Target: 1-acyl-sn-glycerol-3-phosphate acyltransferase, a bacterial protein (possibly one domain of it): MADRAYRLANWAFRRVLTWFADWQVEGQEHVPPFGPLIVIANHLSNLDPPLLAVSIPRRLHFVAKRTLFRWGLGVFLRAYGAYPVDRDGADTPAMLWALRLLRQDGTLVVFPEGHRNPQRGMRRGQPGLALLALKAQAPILPVGITGTEHLGPLWRVAFPTGRLRVRIGQPFTLPHWEGKLAREQLQALTDMAMERVAQLLPPGYRGVYGGATAGKKGATGL
Binder: the starting nanobody, numbered sequentially along the chain, as is the target: QVQLQQSGGGLVQAGGSLRLSCAASGRTSSILATGWFRQAPGKEREFVGGINFRFNNPTYADSVRGRFTISRDDAKATVYLQMNSLKPEDTAVYYCATEGLGGSSGDNYVPTIWGQGTQVTVSS

Everything below, structures and outcomes alike, was computed by modelling the complexes and judging their interfaces; nothing was measured.

## Round 1: L101I and D107R

Both mutations sat in CDR3. Together they ranked worse, and the parent sequence stayed as it was. L101 had only grazed the target's T173, and D107 had made no steady contact. With I101 and R107 in place, the model no longer settled on a trustworthy arrangement of the two proteins, so the new contacts could not be read. The old contacts were too slight to explain the loss.

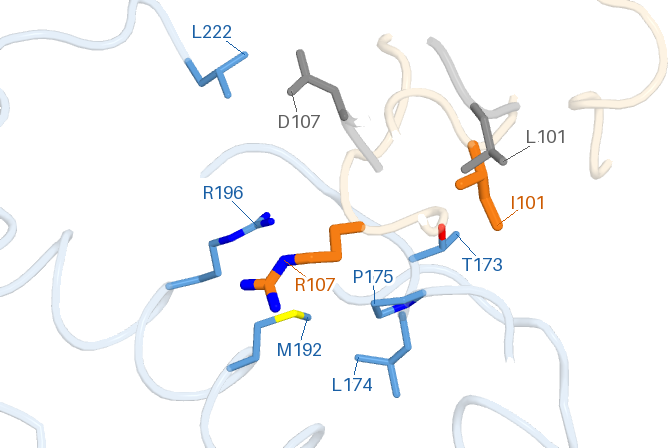
The L101I and D107R mutations laid onto the earlier pose, with the old side chains gray, the new ones orange and target residues including T173, P175 and R196 blue. The close-ups each come from a single predicted structure, whose polar contacts are dashed; the description keeps to bonds found in a majority of the models.

## Round 2: N57T, E99N and D107R

This set put one mutation in CDR2 (N57T) and two in CDR3. Predicted binding was much improved, and all three mutations were carried into the parent sequence. E99 had touched the target's P32 and F34, with its side chain hydrogen-bonded to the backbone of F34. N99 kept that bond and the F34 contact but let go of P32. R107 gained backbone hydrogen bonds to T173 and lay against P175, while N108 reached R196 and Y109 touched P32 and P139. T57 lost a light touch on R103. A likely reason is that asparagine kept the hydrogen bond without glutamate's charge, but the three mutations were never separated.

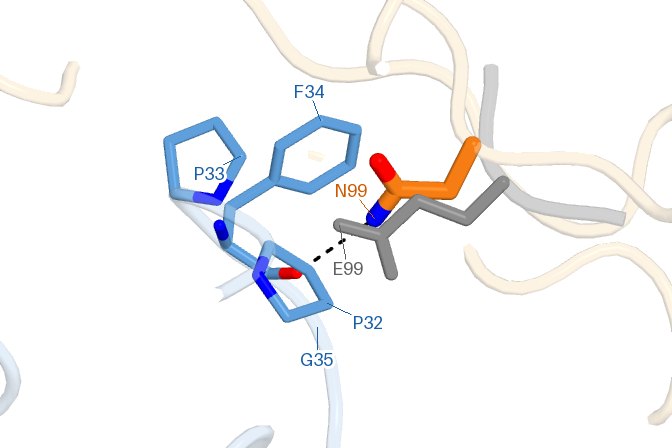
The E99N mutation beside target residues P32, P33, F34 and G35.

## Round 3: N52M and F55V

Here both mutations fell in CDR2. They were predicted to be very harmful, and neither was kept. N52 had only brushed the target's P36, but F55 had rested against R103, A136 and Q137. The variant gave no reliable pose. Valine is smaller than phenylalanine and not aromatic, so it probably covered those three residues poorly; M52 may have contributed.

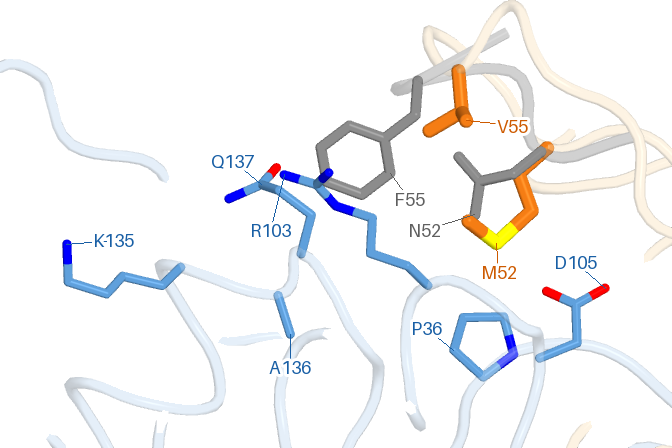
The N52M and F55V mutations laid onto the earlier pose, near target residues P36, R103, A136 and Q137.

## Round 4: R107D and Y109F

Two CDR3 positions changed, one of them returning to the starting aspartate. The pair ranked far worse and was dropped. R107 had bonded to T173 through its backbone and packed against P175; D107 held neither. Y109 had touched P32, P139 and P171 and made backbone hydrogen bonds to Q170 and P171, whereas F109 met only F172. N108 also lost R196, and F55 lost Q137, though L101 gained T173. Swapping a positive side chain for a negative one may have unsettled the loop, but Y109F could equally share the blame.

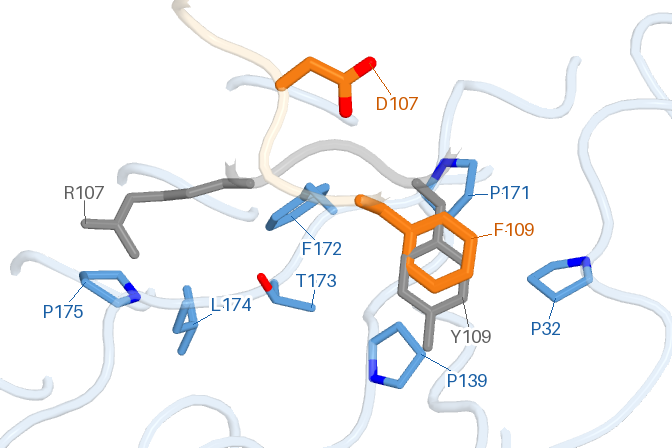
The R107D and Y109F mutations near target residues P32, P139, P171, F172, T173 and P175.

## Round 5: L101I and N108R

With these CDR3 mutations, predicted binding was much weaker, and the parent sequence stood. I101 still grazed T173, just as L101 had. The visible change was at 108: N108 had packed on the target's Q170 and hydrogen-bonded to R196, while R108 merely touched T173. Y109 also lost its backbone pairing with P171. An arginine facing the target's own R196 probably met like-charge repulsion.

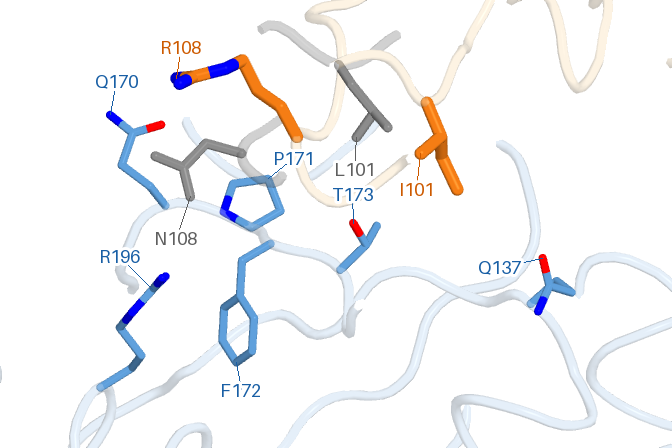
The L101I and N108R mutations near target residues Q170, P171, T173 and R196.

## Round 6: N99D and Y109F

Both CDR3 mutations were discarded after a large predicted loss. N99 had held the backbone of F34 through its side chain, and Y109 had spanned P32, P139, Q170 and P171. No dependable pose emerged for the variant, so how D99 and F109 sat is unknown. The new negative charge and the missing tyrosine hydroxyl are both plausible causes, and this round could not tell them apart.

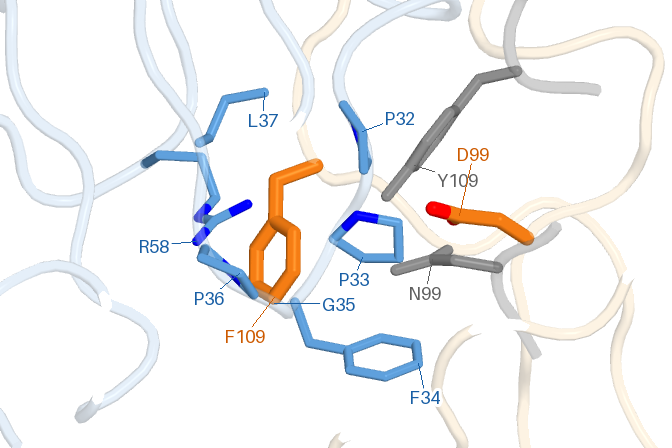
The N99D and Y109F mutations laid onto the earlier pose, near target residues P32, P33, F34 and P36.

## Round 7: N99E, L101I and N108H

Three CDR3 residues changed at once, and the result ranked far worse; none was carried forward. E99 was the starting residue, which had earlier bonded to the F34 backbone, yet here the interface could not be placed with confidence. N108's contacts with Q170 and R196 were therefore not seen to survive. Histidine is bulkier than asparagine and may have fitted less well there, but the contacts do not single out a culprit.

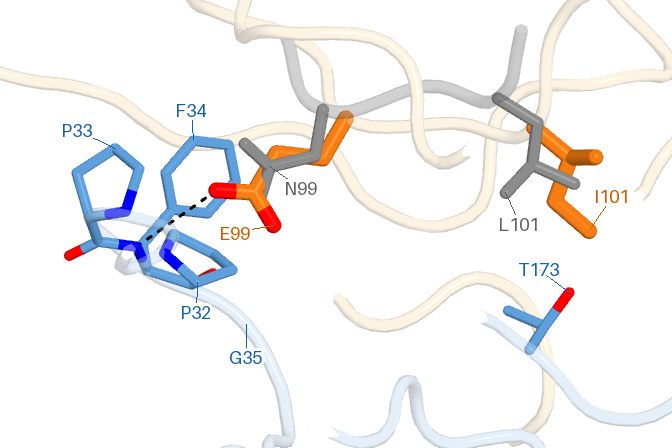
The N99E and L101I mutations near target residues P32, P33, F34, G35 and T173.

## Round 8: T34D and N108W

One mutation was in CDR1 and the other in CDR3. They were predicted to be strongly harmful, leaving the parent sequence unchanged. The binder's T34 had lightly touched the target's F34, and N108 had sat on Q170 while bonding to R196. The model could not place the variant reliably. A charged aspartate is a poor neighbour for an aromatic ring, and tryptophan is far larger than asparagine, so either could have done the damage.

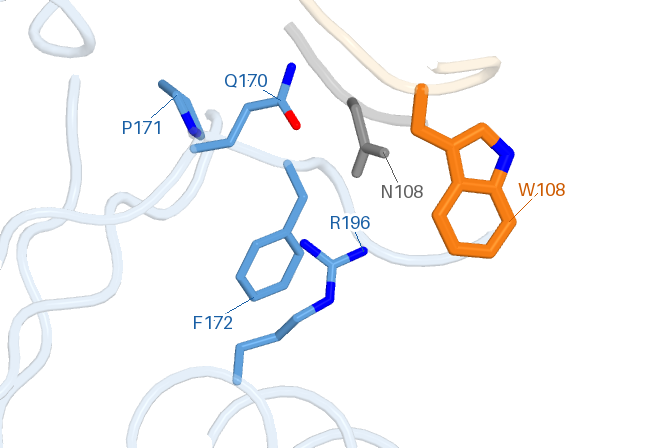
The N108W mutation laid onto the earlier pose, near target residues Q170, P171, F172 and R196.

## Round 9: A97V, R107E and Y109W

These three CDR3 mutations ranked worse, though not drastically so, and were not kept. V97 pressed more firmly on the target's F34 than A97 had. Against that, E107 lost the backbone bonds to T173 and the contact with P175, W109 only skimmed Q170, P171 and F172, and N108 let go of R196. The small gain at F34 seemingly did not repay the contacts lost elsewhere in the loop.

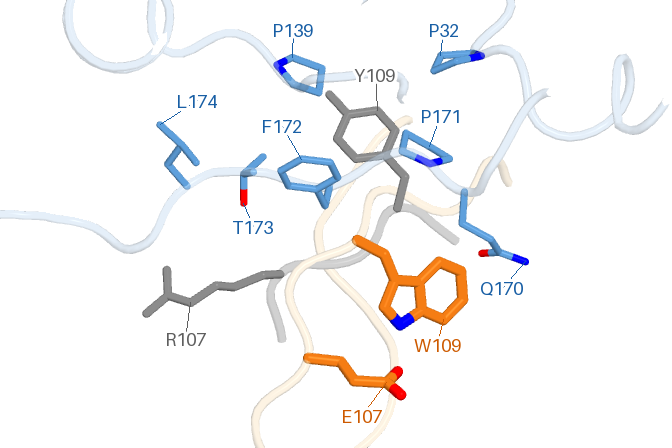
The R107E and Y109W mutations near target residues P32, P139, Q170, P171 and T173.

## Round 10: F55I, T59I and R107E

Two CDR2 mutations joined one in CDR3, and predicted binding was sharply reduced; all three were set aside. I55 kept R103 but lost A136 and Q137. T59 had hydrogen-bonded to D105 and packed on Q104, while I59 only packed on D105. E107 barely met F172. The whole binder shifted, costing R54 and N108 their bonds to Q137 and R196. Isoleucine's side chain cannot form a hydrogen bond, which fits the loss at D105, but no single mutation can be blamed.

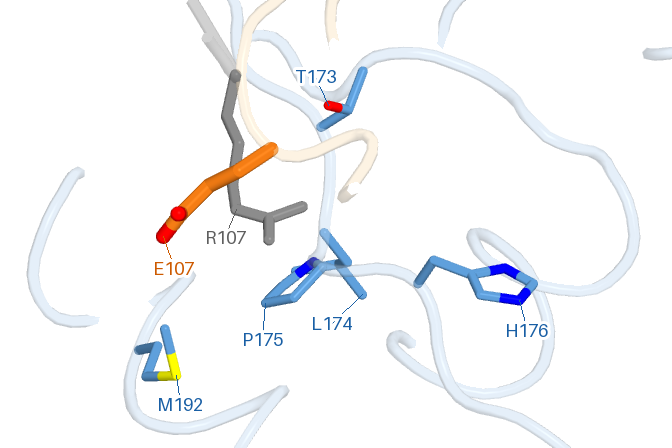
The R107E mutation near target residues T173, L174, P175, H176 and M192.

## Round 11: R54S, R107N and N108Q

One CDR2 mutation and two in CDR3 brought a large predicted loss, and the parent sequence held. R54 had packed on and hydrogen-bonded to the target's Q137, R107 had held T173 and P175, and N108 had held Q170 and R196. None of this could be confirmed in the variant, whose pose was unreliable. Serine is much shorter than arginine and probably could not reach Q137, which may be part of the reason.

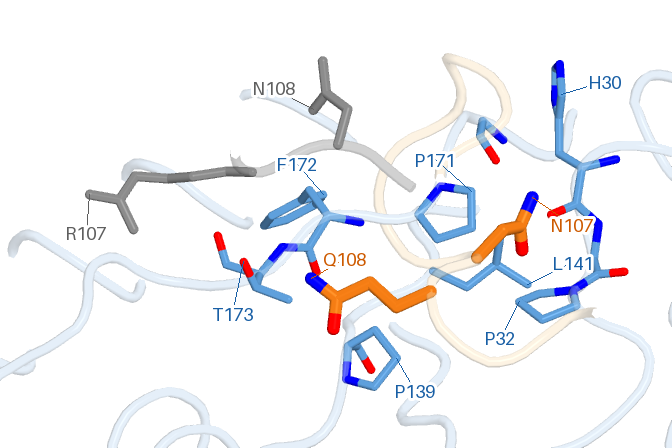
The R107N and N108Q mutations laid onto the earlier pose, near target residues including P32, P139, P171, F172 and T173.

## Round 12: G35S and T59D

The CDR1 mutation G35S and the CDR2 mutation T59D ranked far worse together, so neither was adopted. The binder's G35 had only brushed the target's F34. T59 had done more, bonding to D105 and packing on Q104. No credible pose was found for the variant. Placing D59 opposite the target's D105 sets two negative charges face to face, a likely source of trouble.

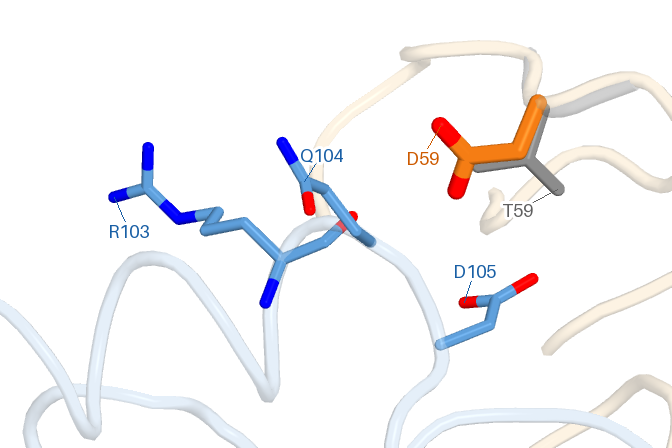
The T59D mutation laid onto the earlier pose, near target residues R103, Q104 and D105.

## Round 13: A33T and P111K

A33T lay in CDR1 and P111K in CDR3. Predicted binding was much stronger, and both entered the parent sequence. T33 itself touched F34 more lightly than A33 had, adding a brush with P36, and K111 met nothing steadily, as P111 had not. The changes lay elsewhere: A97 packed on F34, L101 packed on T173, and N108 took up backbone pairing with T173 as R107 gave up T173 and P175. CDR3 appears to have resettled, but the contacts do not show which mutation was responsible.

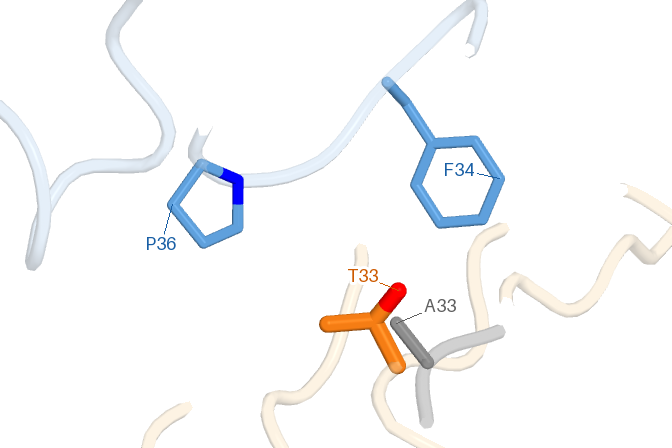
The A33T mutation near target residues F34 and P36.

## Round 14: T98S and Y109R

Predicted binding was essentially unchanged by these CDR3 mutations, and they were not carried forward. S98 grazed F34 as T98 had. Y109 had packed on Q170 and F172; R109 kept Q170, now with a hydrogen bond, but left F172. Arginine's polar group plausibly made up for the lost aromatic contact.

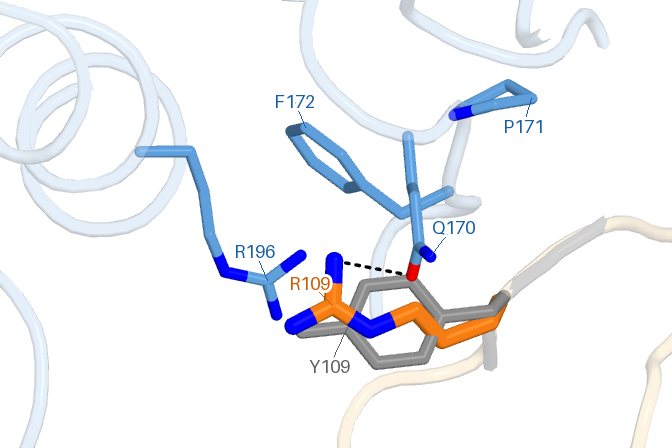
The Y109R mutation near target residues Q170, P171, F172 and R196.

## Round 15: G100Y and G102D

Two CDR3 glycines were replaced, and the pair ranked better and was kept. Neither position touched the target steadily before or after, so the contacts do not explain the predicted gain. Glycine is unusually flexible, and losing two may have steadied the loop, but that is only a guess.

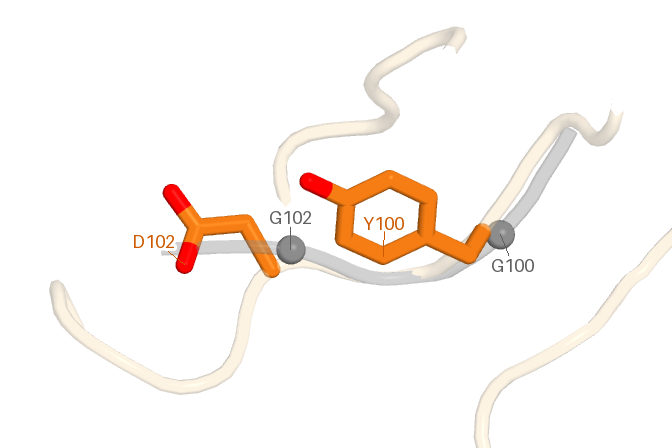
The G100Y and G102D mutations, with no target residue close enough to be drawn.

This last parent sequence was the best overall, ranking far better than the starting nanobody: QVQLQQSGGGLVQAGGSLRLSCAASGRTSSILTTGWFRQAPGKEREFVGGINFRFNTPTYADSVRGRFTISRDDAKATVYLQMNSLKPEDTAVYYCATNYLDGSSGRNYVKTIWGQGTQVTVSS

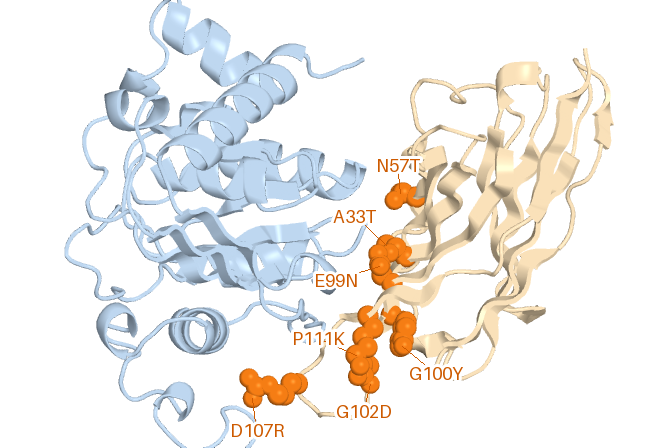
The whole final complex, with the target pale blue, the binder pale orange and the side chains that differ from the start as orange spheres.

## What this target wants from a binder

The predictions favor a binder that surrounds the target's F34 and P33 with modest, mostly nonpolar contacts. F37, F47, A97 and T33 met F34, while F37, T112 and W114 met P33. At 99, a neutral asparagine bonding to the F34 backbone looked best. Aspartate and glutamate did badly there in later rounds, though always alongside other mutations.

In CDR2, the favored pattern was a broad aromatic at 55 against R103, A136 and Q137, a long arginine at 54 for Q137, and a small hydroxyl residue at 59 for D105. Smaller side chains at 55, serine at 54, and isoleucine or aspartate at 59 all appeared in losing sets, so caution is warranted at each.

In CDR3, N108 is best left alone: arginine, histidine, tryptophan and glutamine all came with losses, never tested singly. Arginine at 107 featured in both a losing and a winning set, but every later replacement of it lost. Position 109 is less settled, since phenylalanine and tryptophan accompanied losses while arginine was harmless in a later parent sequence. V110 covered P139, P171 and F172 and was never varied.

Above all, the predictions advise against negative charge facing D105 and extra positive charge facing R196. They also suggest that residues without target contacts, such as those at 100, 102 and 111, can still matter.